# Fitting a helical minibinder to a NIPSNAP domain

A protein surface that mixes charged and nonpolar groups poses a problem: a binder must cover the greasy parts without stranding the charges. On this target, a NIPSNAP domain-containing protein from Vibrionaceae, the site was largely helical, with a glutamate at one end, lysine and arginine at the other, and aliphatic and aromatic side chains between. All structures and binding outcomes here were computed, and none was measured in an assay.

Target sequence: MAIVELREYKLRPGMMKKWLVWMESQILPYQISKGMKVLNTFTHEDEQGEQWFIWLREFQSMEHREEVYARTYNEWWKETMRPKVFEHIYENEVRVRLLSPQTLMD

Starting minibinder, 84 residues: GEEEEEIFEEIEEEAEREFEAFDDTLFEILKEGGEDAEERFRLVLDYYERRLRRRFRRGGNRAVLEAAIRRFVALFLRYFGRRR

Computed backbone of the complex, before any changes:
């Protein structure tokens, strides 16, 4: 029933510091206020030296995810924030995977 | 000293800016409403409390930090009045 969304963003050269500052100052407060439960955030450097921002978001169900998405990704976000996101990351390199959380560590 | 006072003043100003951002965010949740509004408030409270603690970890005034967190919790309770 609960789902965890794994998202991976490849950063344009030199953008990681600006991205992290903006994630903290604007993106995270905004998206959390809309119902995004952010579990953790990470950075990773791959074998080619490319920089990745990786984060996990949890939803109570696919239906809940749809509700949160509709509230979060409104017209203002699409017109104002989304273009700024793609100034920092490559749109065609965004990776998304839906995971089923397990209670093996509880 | 004068340098220490400037640092404390910056800490208090930053805490006030954090509170204003928190207050604005809660107000927007109230305007939107919805069955999950209280849960969204809890997520926002948790986020801002963690952010405030992280920013003041480096030897900030603990009394200022704890007072700011109490203001965050009090604002939450003012709007929902049931739980922290």
């Amino acid at each position: 029933m609960a789902i965890v969304e794994l998202r991976e963003y490849k950063l344009r050269p030199g953008m990681m510091k600006k991205w992290l500052v903006w994630m903290e100052s604007q993106i995270l407060p905004y998206q959390i206020s809309k119902g995004m439960k952010v579990l953790n955030t990470f950075t990773h450097e791959d074998e080619q030296g490319e920089q990745w921002f990786i984060w996990l978001r949890e939803f109570q169900s696919m239906e809940h995810r749809e509700e949160v998405y509709a509230r979060t990704y409104n017209e203002w976000w699409k017109e104002t924030m989304r273009p700024k996101v793609f100034e920092h990351i490559y749109e065609n390199e965004v990776r998304v995977r839906l995971l089923s959380p397990q209670t093996l560590m509880d | 000293g004068e340098e220490e006072e400037e640092i404390f003043e910056e800490i208090e100003e930053e805490a006030e800016r954090e509170f204003e951002a928190f207050d604005d965010t809660l107000f927007e949740i109230l305007k939107e409403g919805g069955e999950d509004a209280e849960e969204r408030f809890r997520l926002v409270l948790d986020y801002y409390e963690r952010r405030l603690r992280r920013r003041f970890r480096r030897g900030g005034n603990r009394a200022v930090l704890e007072a700011a967190i109490r203001r965050f919790v009090a604002l939450f309770l003012r709007y929902f009045g049931r739980r922290r």

The binder's second helix initially lay along the target from Glu24 to Gly35, while its first helix reached Ser33 and Lys34. Each design was made from, and compared with, the best one so far, called the template.

## Design 1: Glu32→His/Asp36→Asn

The Glu32→His/Asp36→Asn variant was predicted to bind far worse. Binder Glu32, in the first helix, and Asp36, in the following loop, had formed salt bridges with target Lys34 and Arg71, respectively. Without these acids, no reliable placement of the binder emerged. Lost charge pairing was a plausible cause, though neither change was tested alone.

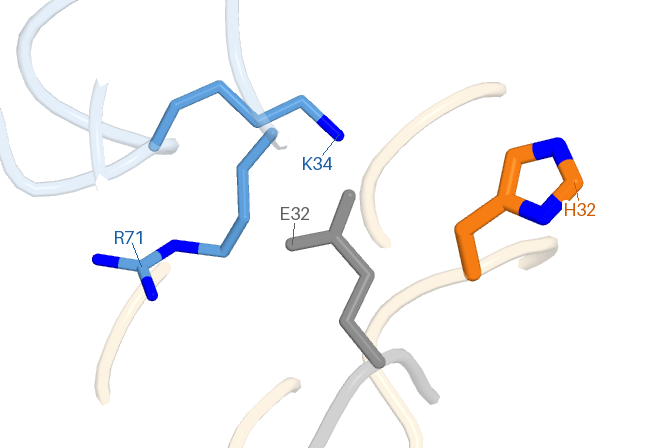
Glu32→His near target Lys34 and Arg71, with the old side chain gray, the new one orange and target residues blue. Each close-up shows one of several predicted models, with close polar atoms joined by dashes; the text follows the consensus of the predictions, so the two can differ.

## Design 2: Leu43→Asp

With Leu43→Asp, the predicted result was an improvement in binding. Leucine, in the binder's second helix, had rested against target Gly35, whereas aspartate formed a salt bridge with target Lys37. Binder Glu39 also paired with that lysine, while binder Arg55 lost its bridge to target Glu24. An acid apparently suited this positively charged edge, and the design became the template.

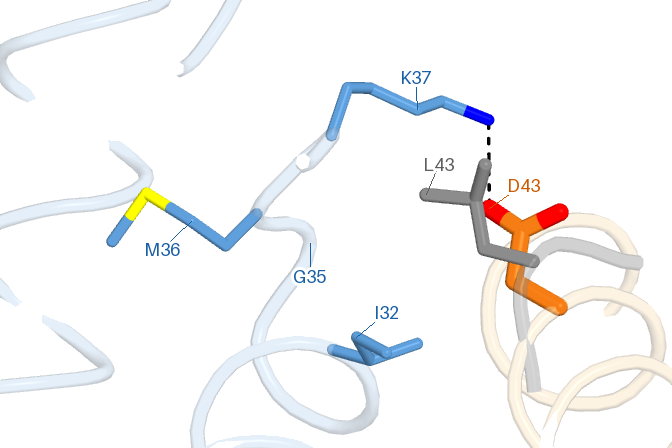
Leu43→Asp with target Ile32, Gly35, Met36 and Lys37.

## Design 3: Arg51→Phe

As a result of Arg51→Phe, predicted affinity was neither gained nor lost. This second-helix arginine had lain against target Ser25, and the ring lay against Glu24 instead. One modest contact seemed to replace another, and the template was kept.

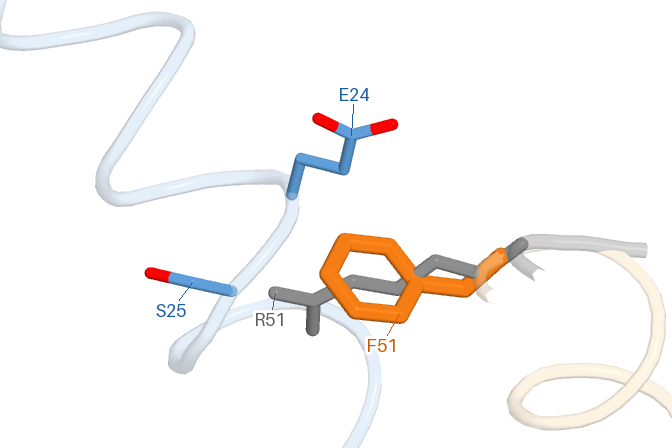
Arg51→Phe beside target Glu24 and Ser25.

## Design 4: Asp43→Glu

The binder carrying Asp43→Glu underperformed the template in predicted binding. The longer acid only grazed target Ile32, and both it and binder Glu39 lost their bridges to target Lys37. New contacts from binder Glu28 to target Tyr30, Lys34 and Trp76 did not compensate. Reach evidently mattered as well as charge.

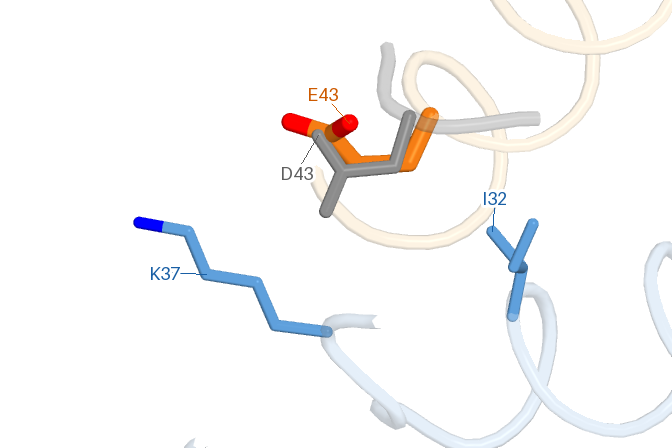
Asp43→Glu with target Ile32 and Lys37.

## Design 5: Glu39→Arg/Arg40→Gln

The Glu39→Arg/Arg40→Gln variant was computed to bind far worse. In the binder's second helix, Glu39 had paired with target Lys37. Arg40 had hydrogen-bonded to the backbone of target Ser33 and lain across Ser33, Lys34, Gly35 and Arg71, despite the last one's like charge. The variant found no dependable binding position. Reversing a charge beside a lysine and shortening a well-seated side chain could each have contributed.

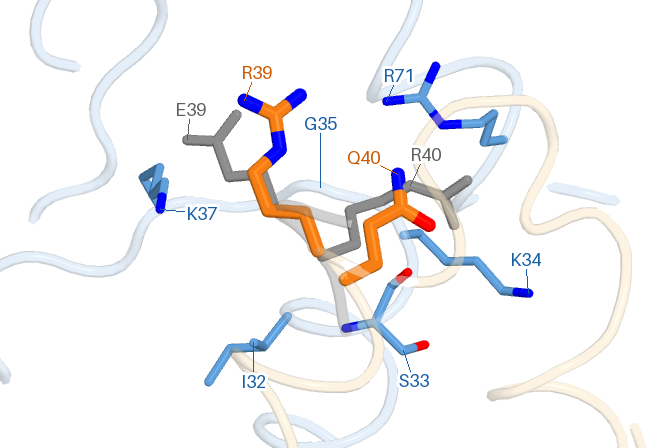
Glu39→Arg/Arg40→Gln with target Ile32, Ser33, Lys34, Gly35, Lys37 and Arg71.

## Design 6: Ala21→Phe/Asp24→Phe

When the binder took on Ala21→Phe/Asp24→Phe, predicted binding improved. Neither first-helix position had touched the target consistently. Now Phe21 packed against target Gln26, Tyr30 and Trp76, and Phe24 against Trp76. Binder Glu28 and Arg51 gained salt bridges to target Lys34 and Glu24, respectively, and binder Glu32 met target Arg71. Covering the aromatic patch probably helped, and both rings passed into the new template.

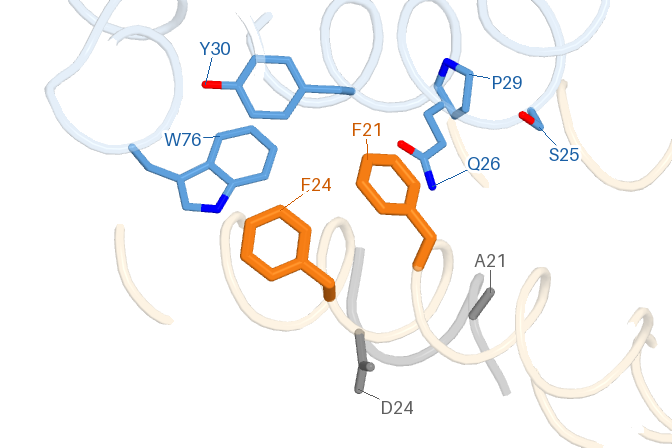
Ala21→Phe/Asp24→Phe with target Ser25, Gln26, Pro29, Tyr30 and Trp76.

## Design 7: Thr25→Val/Tyr47→Trp

Thr25→Val/Tyr47→Trp left modelled affinity about where it had been. Valine, in the first helix, touched target Tyr30 as the similarly sized threonine had. Tryptophan, in the second, preserved tyrosine's hydrogen bond to the target's Glu24 backbone and its packing on Glu24, Leu28, Pro29 and Ile32. The replacements appeared to do the same jobs, and neither was retained.

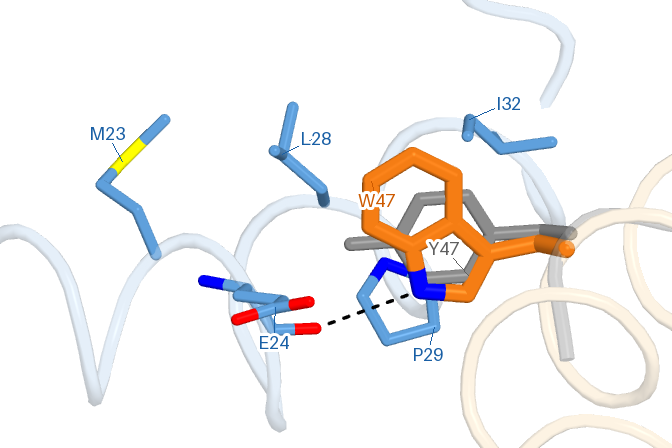
Tyr47→Trp among target Met23, Glu24, Leu28, Pro29 and Ile32.

## Design 8: Arg51→Lys

Carrying Arg51→Lys, the binder matched the template in predicted binding and did not replace it. Lysine still touched target Glu24 but gave up arginine's salt bridge to it and the contact with Ser25. That bridge seemed to be worth little.

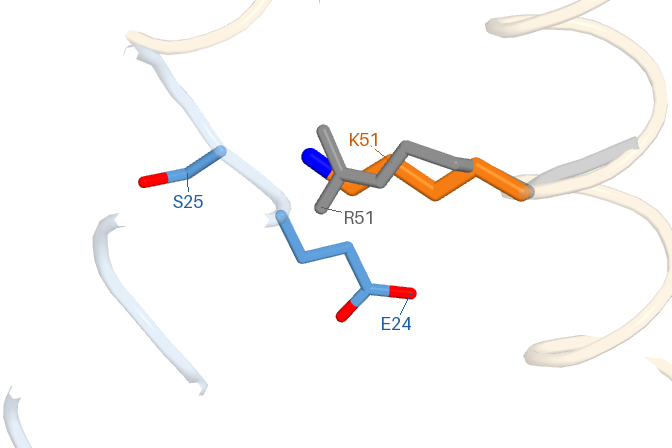
Arg51→Lys beside target Glu24 and Ser25.

## Design 9: Glu28→Lys/Arg54→Phe

The Glu28→Lys/Arg54→Phe variant was expected to bind worse. Binder Glu28, in the first helix, had paired with target Lys34, and Arg54, in the second, with target Glu24. The new lysine scarcely reached Lys34, and the ring found no lasting partner. Binder Phe21 and Phe24 also left target Trp76, and binder Glu32 left Arg71, so the cost could not be assigned to either bridge.

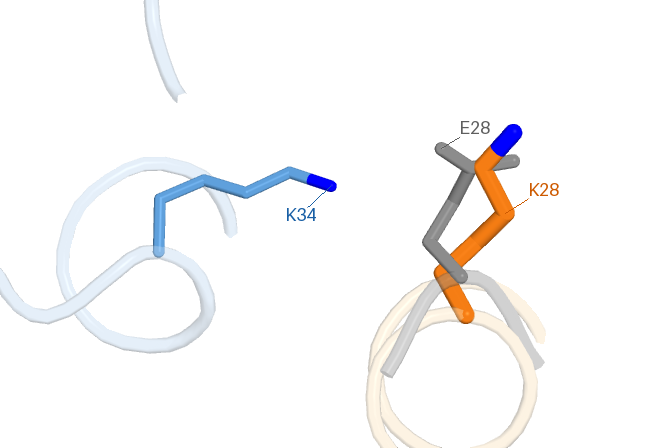
Glu28→Lys near target Lys34.

## Design 10: Phe21→Leu/Arg40→Val

With Phe21→Leu/Arg40→Val, the model gave a large loss of binding. Leucine kept target Gln26 and Trp76 but missed Tyr30. Valine, short and unable to donate a side-chain hydrogen bond, retained only packing on target Ser33. The binder shifted, bringing its Phe22 to target Tyr30 and its Thr25 to Lys34, while its Phe24 left Trp76 and its Glu28 and Glu32 lost contacts with Lys34. Arg40 may have been holding the helices in position.

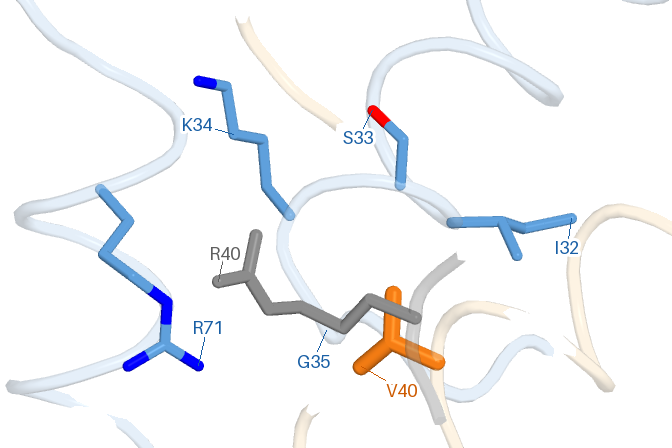
Arg40→Val with target Ile32, Ser33, Lys34, Gly35 and Arg71.

## Design 11: Tyr48→Ala

After Tyr48→Ala, predicted affinity was essentially unchanged. This second-helix tyrosine had only brushed target Pro29 in the template, and alanine made no persistent contact. The ring appeared dispensable, but removing it brought no advantage, so it stayed.

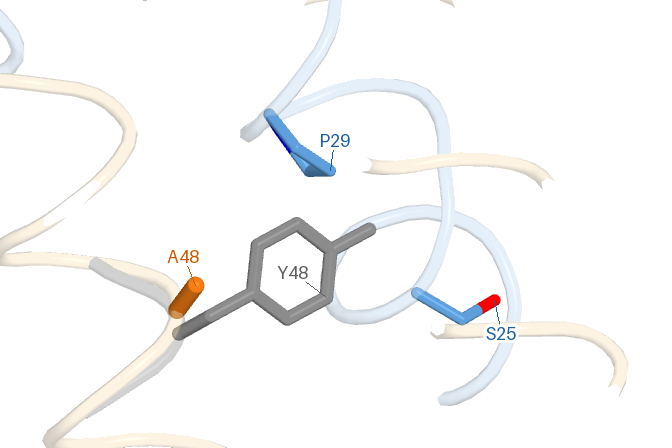
Tyr48→Ala near target Ser25 and Pro29.

## Design 12: Arg40→Thr/Tyr47→Arg

The binder bearing Arg40→Thr/Tyr47→Arg fell far below the template in predicted binding. Both original residues had combined broad packing with a hydrogen bond to the target backbone, Arg40 at Ser33 and Tyr47 at Glu24. No trustworthy complex was obtained. Threonine was presumably too short, and arginine a poor cover for target Leu28, Pro29 and Ile32.

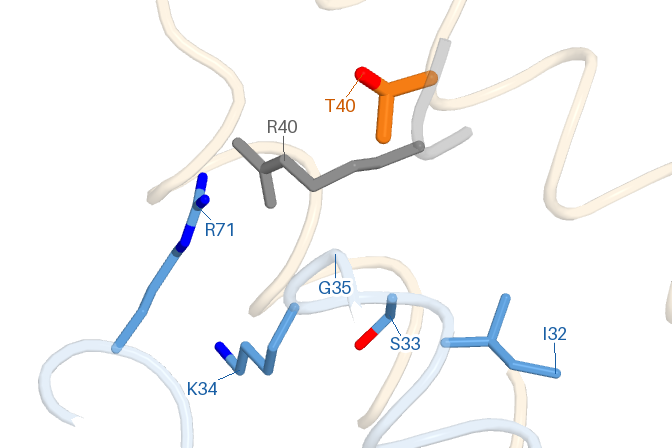
Arg40→Thr, with the variant laid onto the template's pose, near target Ile32, Ser33, Lys34, Gly35 and Arg71.

## Design 13: Tyr47→Ile

The Tyr47→Ile variant was predicted to bind worse. Isoleucine still touched target Glu24, Leu28 and Pro29 but lost Ile32 and the backbone hydrogen bond. Binder Val44 gained target Pro29, while binder Phe24 left Trp76 and binder Glu32 lost its packing on Lys34 and Arg71. Taken with the tolerated tryptophan, this suggested that position 47 needed a large ring bearing a hydrogen-bond donor.

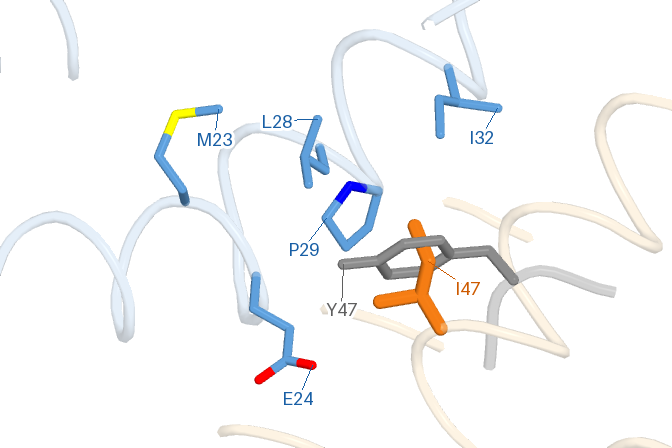
Tyr47→Ile among target Met23, Glu24, Leu28, Pro29 and Ile32.

## Design 14: Thr25→Leu/Arg51→Phe

Once the binder took on Thr25→Leu/Arg51→Phe, predicted binding improved greatly. Threonine had touched only target Tyr30, but leucine spanned Pro29, Tyr30 and Ser33. Phe51 kept the packing on target Glu24 and Ser25 without the salt bridge, and binder Arg58 now paired with Glu24. Binder Phe21 lost target Tyr30, and binder Glu28 lost its bridge to Lys34.

Arg51→Phe alone had been neutral on an earlier template, so leucine's longer nonpolar reach was the likelier cause, although it was never tested singly. Both changes entered the template.

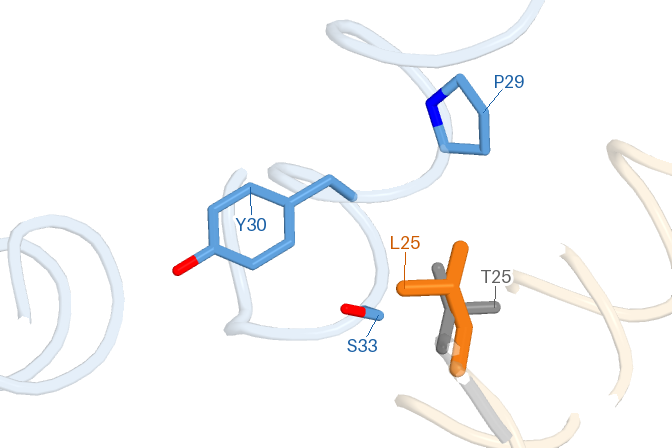
Thr25→Leu against target Pro29, Tyr30 and Ser33.

## Design 15: Phe56→Tyr/Ala74→Val

As a result of Phe56→Tyr/Ala74→Val, predicted affinity was lost. These positions, in the binder's second and third helices, made no sustained target contact before or after, and binder Phe21 even regained target Tyr30. The contacts did not explain the decline.

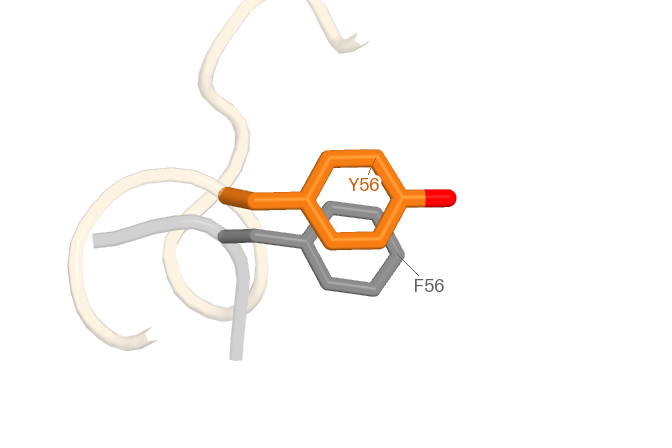
Phe56→Tyr, with no target residue close enough to draw.

## Design 16: Phe56→Tyr/Leu65→Ala

Carrying Phe56→Tyr/Leu65→Ala, the binder trailed the template in computed binding. Position 56 and third-helix position 65 both remained off the interface, but binder Arg58 lost its bridge to target Glu24. An added hydroxyl or a shortened leucine might have disturbed packing among the binder's own helices.

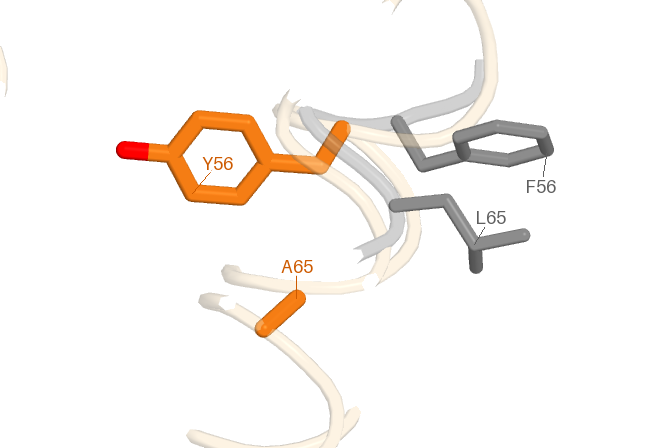
Phe56→Tyr/Leu65→Ala, with no target residue near enough to show.

## Design 17: Glu13→Arg/Phe72→Leu

The Glu13→Arg/Phe72→Leu variant was modelled as a weaker binder. Neither the first-helix charge reversal nor the smaller third-helix side chain involved a steady target contact, old or new, so the interface offered no explanation.

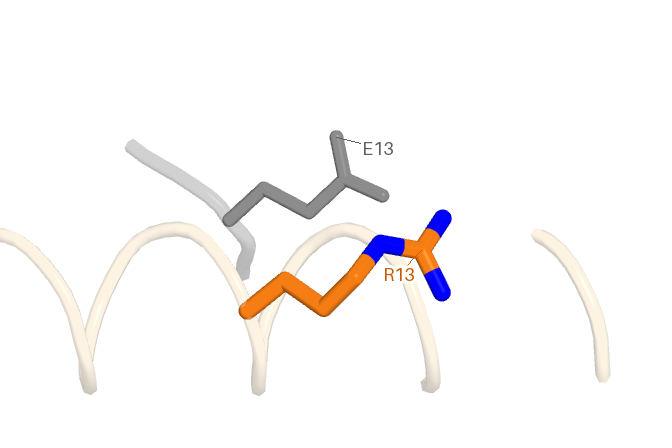
Glu13→Arg, with no target residue within drawing range.

## Design 18: Phe21→Ile/Glu28→Asp

With Phe21→Ile/Glu28→Asp, the predicted result was a loss of binding. Isoleucine touched target Gln26 as phenylalanine had. Aspartate formed a salt bridge with target Lys34, which Glu28 had only skimmed, while binder Glu32 stopped packing on that lysine. The new bridge was not enough, perhaps because both replacements favor helices less than the originals.

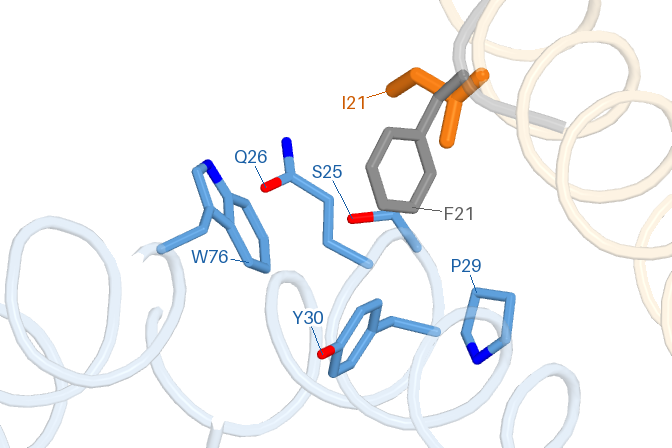
Phe21→Ile with target Ser25, Gln26, Pro29, Tyr30 and Trp76.

## Design 19: Arg40→Glu/Asp43→Tyr

Following Arg40→Glu/Asp43→Tyr, predicted affinity dropped sharply. Glutamate might have been expected to suit target Arg71, yet it made only glancing contact there and at Ser33, and the backbone hydrogen bond disappeared. Tyr43 packed on target Ile32, which Asp43 had merely grazed in this template, and binder Phe21 regained Tyr30. However, binder Leu25 left target Ser33, Glu32 lost its packing on Lys34, and Asp36 lost its bridge to Arg71. Arginine's fit probably outweighed the repulsion it incurred.

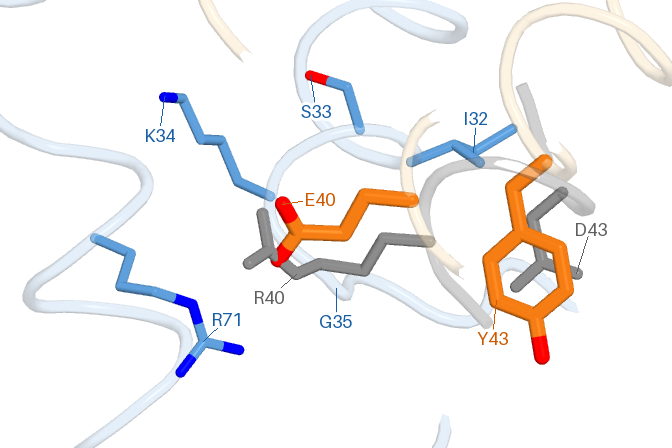
Arg40→Glu/Asp43→Tyr with target Ile32, Ser33, Lys34, Gly35 and Arg71.

## What this target wants from a binder

The best binder was design 14, which carried Ala21→Phe/Asp24→Phe/Thr25→Leu/Leu43→Asp/Arg51→Phe. It was predicted to bind far better than the starting protein, with a confidently modelled interface.

Final sequence: GEEEEEIFEEIEEEAEREFEFFDFLLFEILKEGGEDAEERFRDVLDYYERFLRRRFRRGGNRAVLEAAIRRFVALFLRYFGRRR

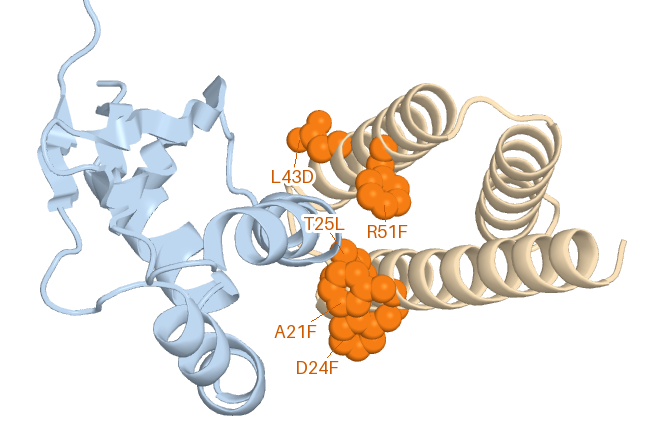
The whole final complex, with the target pale blue, the binder pale orange and side chains that differ from the start as orange spheres.

The predictions favored two second-helix side chains that both packed and hydrogen-bonded to the target backbone: arginine at binder position 40, by target Ser33, and tyrosine or possibly tryptophan at 47, by Glu24. Every design lacking Arg40 fared far worse, though each also carried a second change.

They also favored a nonpolar face on the first helix, with Phe21 on target Gln26, Phe24 on Trp76 and Leu25 across Pro29, Tyr30 and Ser33. Binder Phe22, Ile29 and Val44 completed the cover of target Pro29, Ile32 and Ser33.

At the edges, the favored design placed binder Glu32 and Asp36 against target Lys34 and Arg71, and binder Arg54 and Arg58 against target Glu24. Aspartate was preferred to leucine or glutamate at 43, although its bridge to Lys37 did not persist in the final model. Positions 48 and 51 tolerated the substitutions tried.

The computed results argued against removing the paired edge charges, shortening Arg40 or reversing its charge, giving up the ring at 47, and assuming that changes away from the interface were harmless.